# Interface chemistry of a minibinder against a HutD family protein

The target is a HutD family protein from Crenobacter cavernae: MEERRRQHAPGRDPPAGADLETFDYRISLANVASDGPFSFFSGVDRTLALITGERDGDGLELSFADSATHHSLTPQSAPLVFAGELAVVSRLTGGPVLDFNVMTRRARCRHRVSELRLTEALTLAHGADTFLLLAAGDACTANDGFRCETLARLDALSLAVPGVLTLTPHGPCRLFRIEILPAGA

The starting design is a 64-residue minibinder: MKRTDYLYVLERSRDEDGNADRWRFRGYVNDEEIDEYELDRERNSTLVFRADPDDPYISFRFRL

Backbone model:
Amino acid sequence: MEERRRQHAPGRDPPAGADLETFDYRISLANVASDGPFSFFSGVDRTLALITGERDGDGLELSFADSATHHSLTPQSAPLVFAGELAVVSRLTGGPVLDFNVMTRRARCRHRVSELRLTEALTLAHGADTFLLLAAGDACTANDGFRCETLARLDALSLAVPGVLTLTPHGPCRLFRIEILPAGA
Amino acid sequence: MKRTDYLYVLERSRDEDGNADRWRFRGYVNDEEIDEYELDRERNSTLVFRADPDDPYISFRFRL
């Protein structure tokens, strides 16, 4: 049997910070199409939310290894906060789902996730490392006083420095607001 | 067999020297790194992530 050594595409190797051990934070949007365990993340706090399922009843059932507790997560559920050290197995209760995941290294920072439901313009002040994801509904235009960017569903905006942002929905929409905050505050 | 396809991933970490004034951002599509940027704070204050279920990508916008 001939075995070819797999070639890594550029950027498929472990991140350049592998010898640094850790990210400060990680934010992701993913399509989950099968059951299985979550990766273990020592020293990490996590928040998980479902964005969409294609059918009624689409969701995740999460089983935590340290208890008999199950947690049912659907797009209508509040974001679920848990420690990255807990072993978790997920099971799709229907078809594939999109999930949104925020992870922060507890020693370096923490995070807060909130939902914004907009039908009219909103002006907000934001801290450093603020992330906005348009989770559902109509498009929304973000204006920071210098530029406008129109976000469609599933688009996101990352704001590295403090500022003021005006969000103008084109119609009813839902966003997640993710704030990365100093540790121990 | 892959269980998860990422539309995008943002990671912020310190550089190889542990310098707190430098941050690293990485974009991933379908579990493959598409763009890796080493960004300094002053030039890269705003990033826009575009997700198209049929053709996902990351687009960067910089404040003047």

The site centres on two target strands, Asp24 to Asn31 and Leu154 to Leu159. The starting binder pairs with them through backbone hydrogen bonds from its first and fourth strands, respectively, and both binder strands rest against target Phe131. All structures and binding effects described here are computed rather than measured.

## The paired strands and their surroundings

The first variant changes leucine 7 and phenylalanine 49 to proline. The leucine pairs with target Leu29, while the phenylalanine pairs with target Ala156 and touches Phe131 and Ser158. These mutations probably impair binding severely, and no reliable pose emerges. Proline lacks a backbone amide hydrogen, so either mutation could disrupt strand pairing.

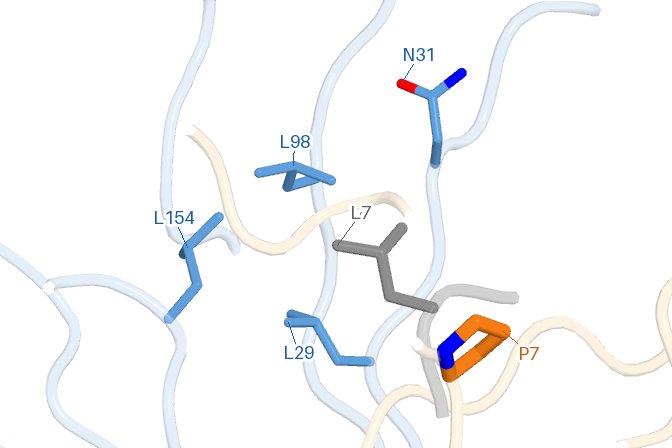
Leucine 7 (gray) to proline (orange), overlaid on the earlier pose near target Leu29 and Asn31 (blue). Only one of the repeated predictions is pictured each time, with dashes for its possible hydrogen bonds; the text counts only contacts that most of the models share.

The next variant changes glutamate 11 to aspartate, serine 13 to leucine and alanine 51 to tryptophan. The original residues contact target Arg26, Phe23 and Leu154, respectively. With these mutations the complex is predicted to be more stable, and all are carried forward. Binder Asp11 keeps a salt bridge to target Arg26 and now touches Phe23, while the other positions keep their partners. Larger nonpolar side chains may cover the target better, although no mutation can be credited alone.

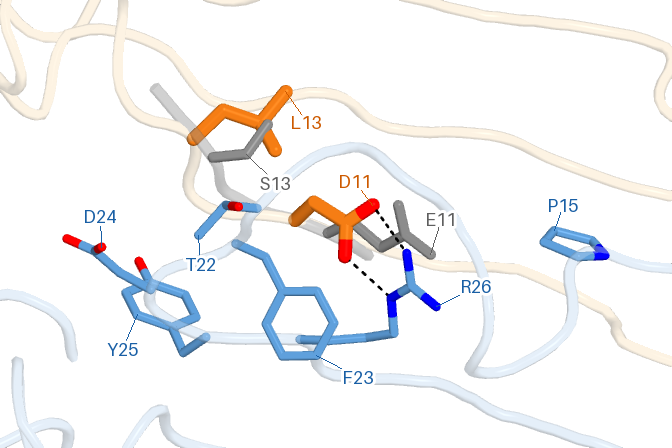
Glutamate 11 to aspartate and serine 13 to leucine, near target Phe23 and Arg26.

Threonine 4, which grazes target Ala30 and Asn31, then becomes methionine. Alongside it, arginine 12, paired with target Asp24 and Tyr25, becomes aspartate, and aspartate 31, against target Arg12, becomes phenylalanine. The prediction is a large impairment, with no dependable pose. Repulsion between the new aspartate and target Asp24 is one possible cause.

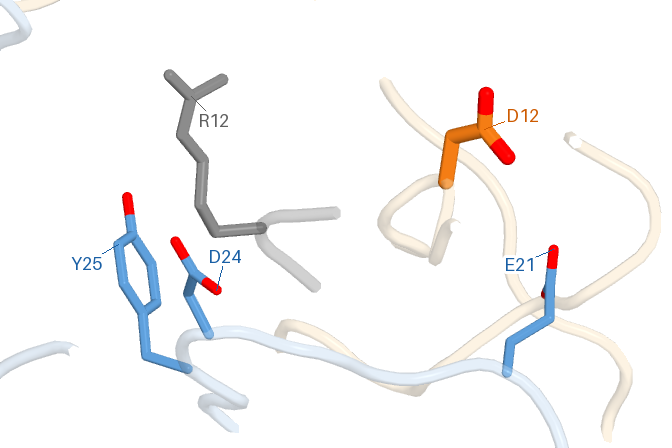
Arginine 12 to aspartate, overlaid on the earlier pose near target Glu21, Asp24 and Tyr25.

Mutating glutamate 32 to lysine reverses a charge that only brushes target Pro10, Gly11 and Arg12. The modelled complex shows essentially unchanged binding, and the mutation is not kept. The pose shifts, but the lysine finds no lasting partner, suggesting that this charge matters little.

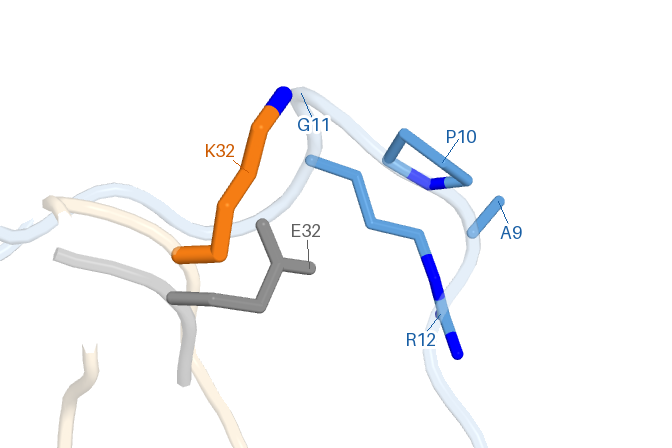
Glutamate 32 to lysine, near target Pro10, Gly11 and Arg12.

## The first strand and its partners

Tyrosine 8 to lysine replaces a residue that pairs with and lies against target Leu29. The computed outcome is a large loss of engagement, without a credible pose. A charged side chain may be poorly suited to this part of the paired strand.

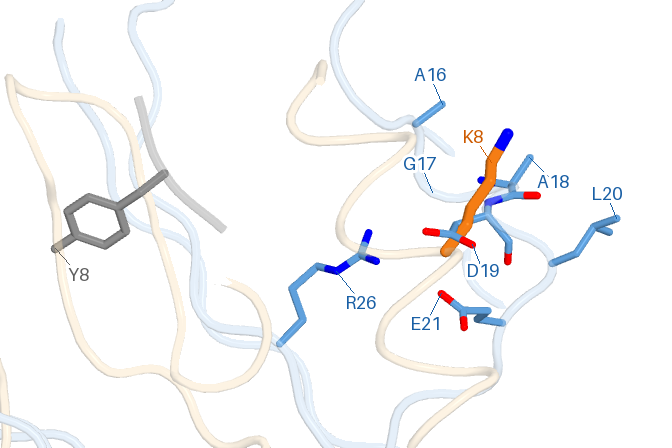
Tyrosine 8 to lysine, overlaid on the earlier pose near target Asp19, Leu20 and Arg26.

Another variant combines arginine 3 to threonine with aspartate 11 to isoleucine. The arginine skims target Ser34, and the aspartate contacts target Phe23 and Arg26. The pair is predicted to lower affinity and is set aside. In a shifted pose, the threonine hydrogen-bonds to target Ser34, while the isoleucine keeps both neighbours but cannot form the salt bridge, which may explain the decline.

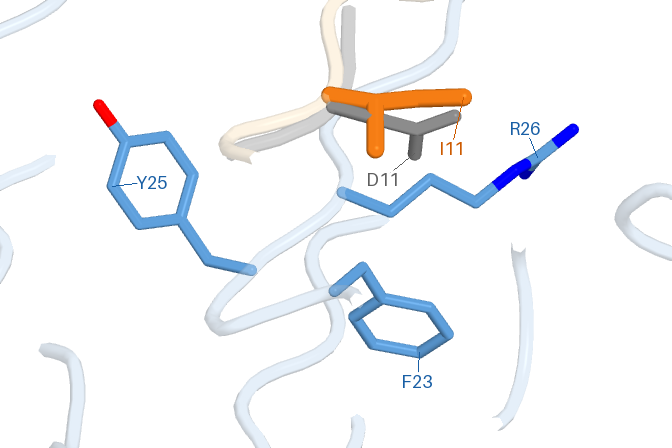
Aspartate 11 to isoleucine, near target Phe23, Tyr25 and Arg26.

Aspartate 11 to alanine comes with tryptophan 23 to lysine and phenylalanine 49 to glutamine. The old residues, in turn, bridge to target Arg26, hydrogen-bond to target Tyr25 and lie against target Ala156 and Ser158. The combination probably weakens binding greatly, and the binder cannot be placed reliably. Removing a salt bridge and two aromatic rings offers several inseparable explanations.

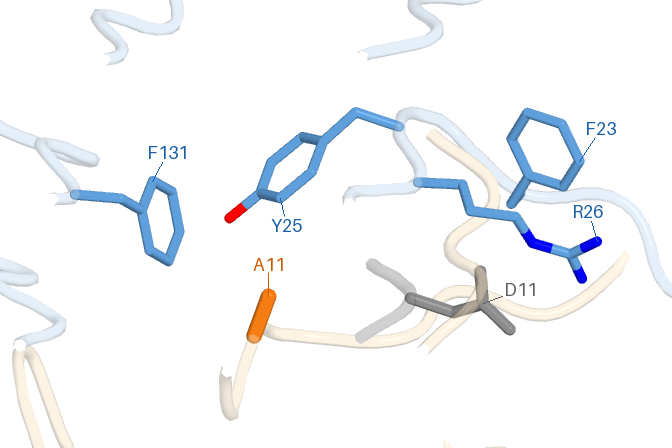
Aspartate 11 to alanine, overlaid on the earlier pose near target Phe23 and Arg26.

A further variant changes leucine 13 to threonine, phenylalanine 49 to asparagine and arginine 63 to tyrosine. The leucine touches target Phe23, the phenylalanine pairs with target Ala156, and the arginine bridges to target Asp144. If the binder acquires these mutations, the complex is expected to be far less stable. No pose is well defined. The recurring loss of binder Phe49 suggests that its ring matters, though it is never mutated alone.

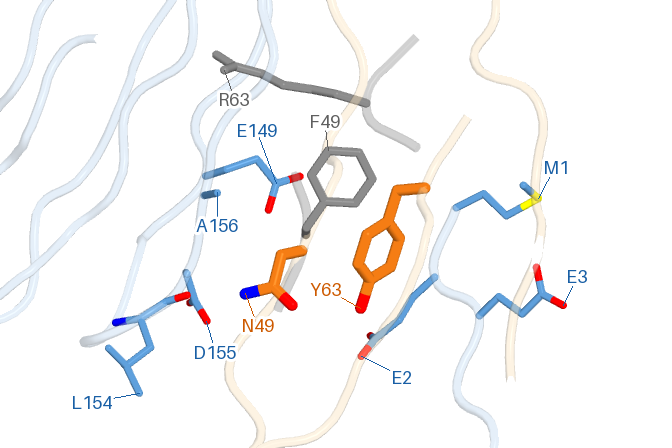
Arginine 63 to tyrosine and phenylalanine 49 to asparagine, overlaid on the earlier pose near target Glu149 and Ala156.

Tyrosine 8 to leucine and arginine 12 to glycine alter residues that pair with and lean on target Leu29 and target Asp24 and Tyr25, respectively. The prediction is an improvement, and both enter the best design so far. Both positions keep their backbone bonds but lose their packing. The pose shifts, and binder Tyr6 replaces binder Asp5 as the backbone partner of target Asn31. Smaller side chains may let the strand settle more favourably.

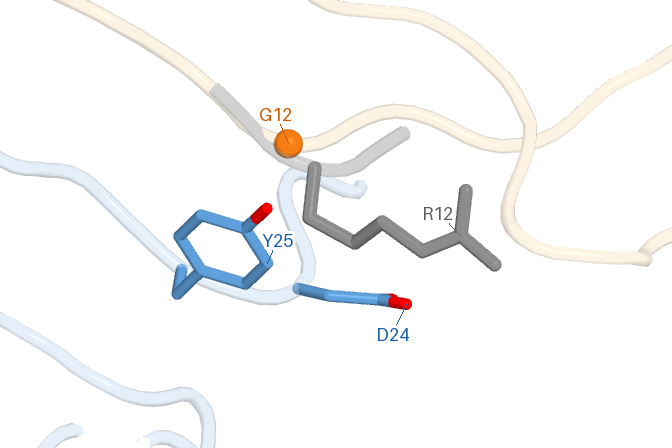
Arginine 12 to glycine, near target Asp24 and Tyr25.

## Side chains along the strand edges

Leucine 47 to serine affects a residue that meets target Ser158 through its backbone. Afterwards, the complex shows similar predicted binding, and leucine stays. Serine preserves the pairing and adds another hydrogen bond to the same residue, so the backbone appears to do the work here.

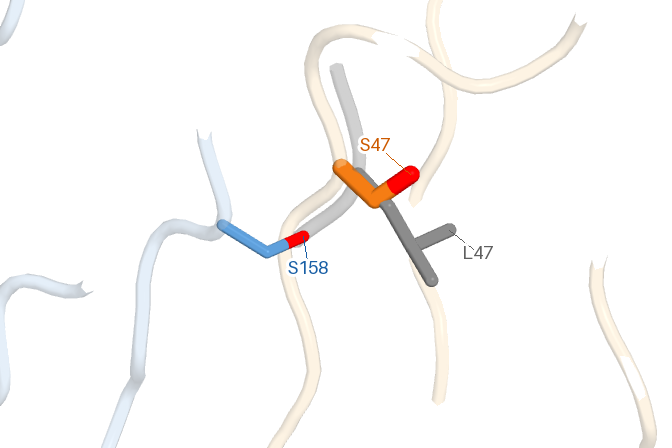
Leucine 47 to serine, beside target Ser158.

Tyrosine 6 to leucine, leucine 7 to phenylalanine and valine 9 to serine replace side chains touching target Asn31, Ala30 and Arg26, respectively. The modelled result is a loss of engagement, and none is retained. The phenylalanine and serine both reach target Ser28, but the leucine keeps only the backbone bond to target Asn31. That lost packing, or the accompanying shift in pose, may be responsible.

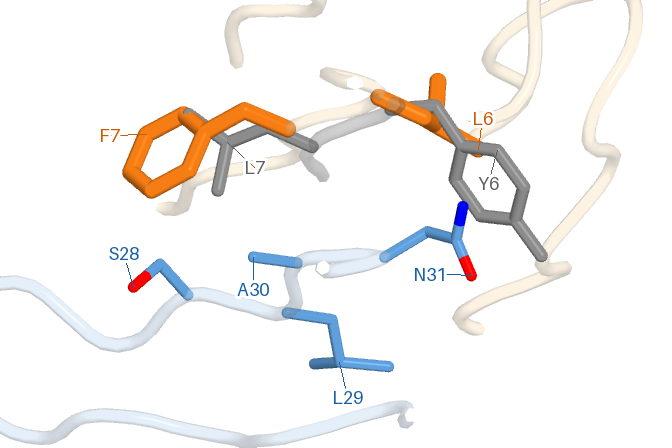
Tyrosine 6 to leucine and leucine 7 to phenylalanine, along target Ser28 to Asn31.

## The binder's tail and the interface rim

Arginine 63 to leucine removes a positive charge lying against target Arg147. The variant is predicted to preserve affinity and is not adopted. The leucine touches target Glu149 instead, and any relief of repulsion may be offset by a lost backbone bond between binder Ser45 and target Ala160.

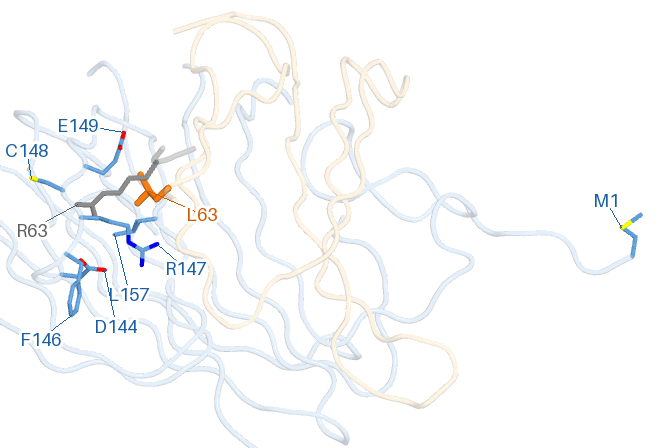
Arginine 63 to leucine, near target Arg147 and Glu149.

Phenylalanine 62 to leucine changes a residue without a persistent target contact. It probably makes no difference to binding, and phenylalanine remains. The leucine is equally detached, which plausibly explains the tolerance.

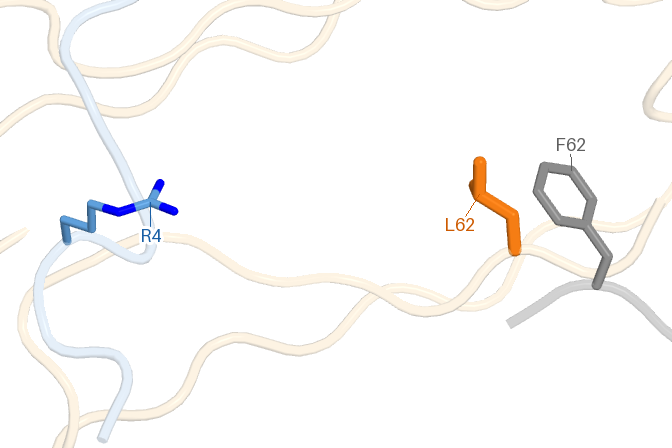
Phenylalanine 62 to leucine, near target Arg4.

Tyrosine 28 to phenylalanine removes the hydroxyl from a ring resting on target Pro15. The complex is expected to become more stable, and the mutation joins the best design so far. The new ring has no consistent target contact, so local interactions do not explain the gain. The effect may be indirect: binder Trp23 now reaches target Leu159, and binder Arg24 switches its salt bridge from target Glu21 to Asp19.

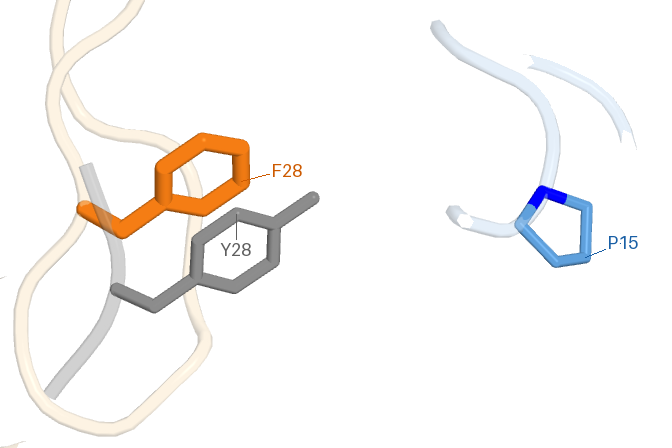
Tyrosine 28 to phenylalanine, near target Pro15.

Phenylalanine 62 to glutamate is paired with leucine 64 to isoleucine; the phenylalanine has no regular partner, and the leucine grazes target Arg147. The prediction is a severe impairment. Although the isoleucine contacts target Phe146 and Arg147, the pose moves, binder Tyr6 loses its pairing with target Asn31, and binder Trp23 leaves target Phe131. The added charge may disturb the binder's fold or placement, but its effect is not isolated.

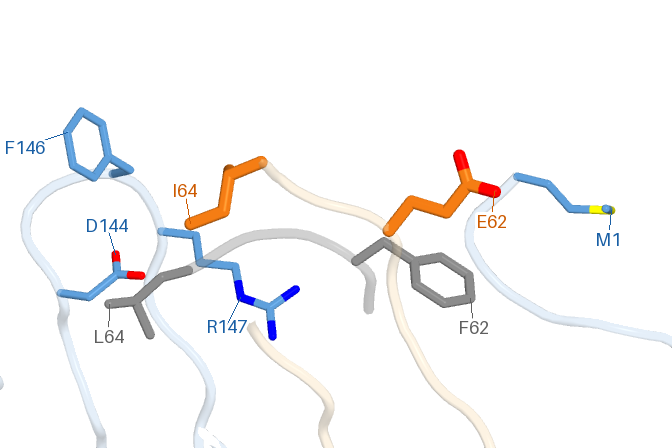
Phenylalanine 62 to glutamate and leucine 64 to isoleucine, with the old binder overlaid on the new pose near target Met1, Phe146 and Arg147.

Threonine 46 to aspartate replaces a side chain lying against target Leu159. Following this mutation, the modelled complex shows impaired binding. The aspartate hydrogen-bonds to the backbone of target Ala160, but the pose shifts, and both it and binder Trp23 lose contact with target Leu159. A carboxylate probably suits this nonpolar neighbour less well than strand-favouring threonine.

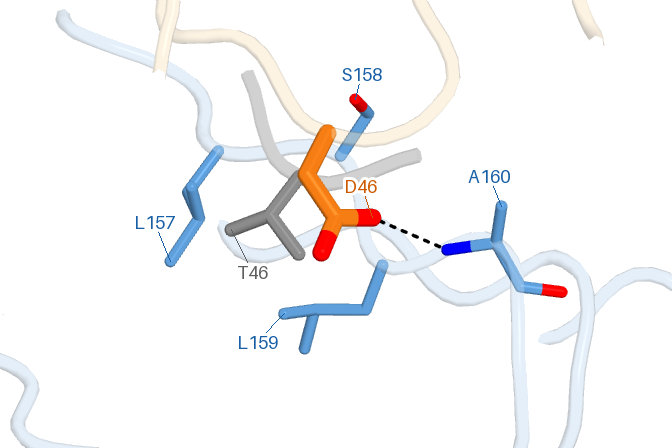
Threonine 46 to aspartate, along target Leu157 to Ala160.

## What the target asks of a binder

The best design overall carries tyrosine 8 to leucine, glutamate 11 to aspartate, arginine 12 to glycine, serine 13 to leucine, tyrosine 28 to phenylalanine and alanine 51 to tryptophan. Its interface is confidently modelled, and its predicted binding is far better than that of the starting design.

Its sequence is: MKRTDYLLVLDGLRDEDGNADRWRFRGFVNDEEIDEYELDRERNSTLVFRWDPDDPYISFRFRL

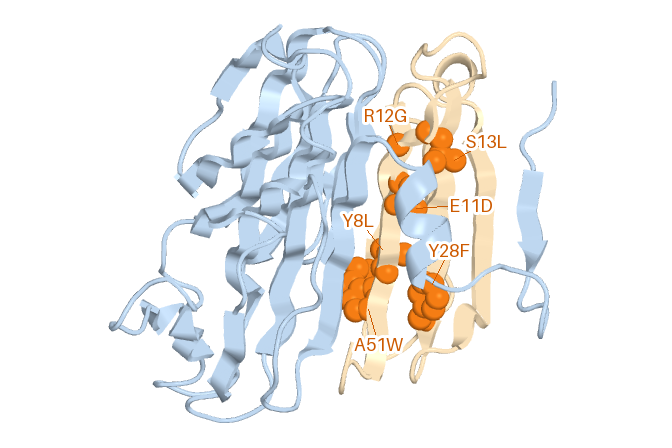
The final complex, with the target pale blue, the binder pale orange and the mutated side chains as orange spheres.

The predictions favour a binder that pairs with both target strands, through binder positions 6, 8, 10 and 12 on one side and 47, 49 and 51 on the other. Nonpolar side chains support this framework: binder Leu10 on target Phe131, Leu13 on target Phe23, Phe49 on target Ala156, Trp51 on target Leu29 and Leu98, and Trp23 on target Phe131 and Leu159. The models also favour an acid at position 11 facing target Arg26 and threonine at 46 beside target Leu159, while glycine suffices at 12.

They disfavour lysine at binder position 8 and aspartate at 46. Less certainly, because the mutations occur in combination, they also argue against proline in the paired strands, acids at 12 or 62, and polar replacements for binder Trp23 or Phe49.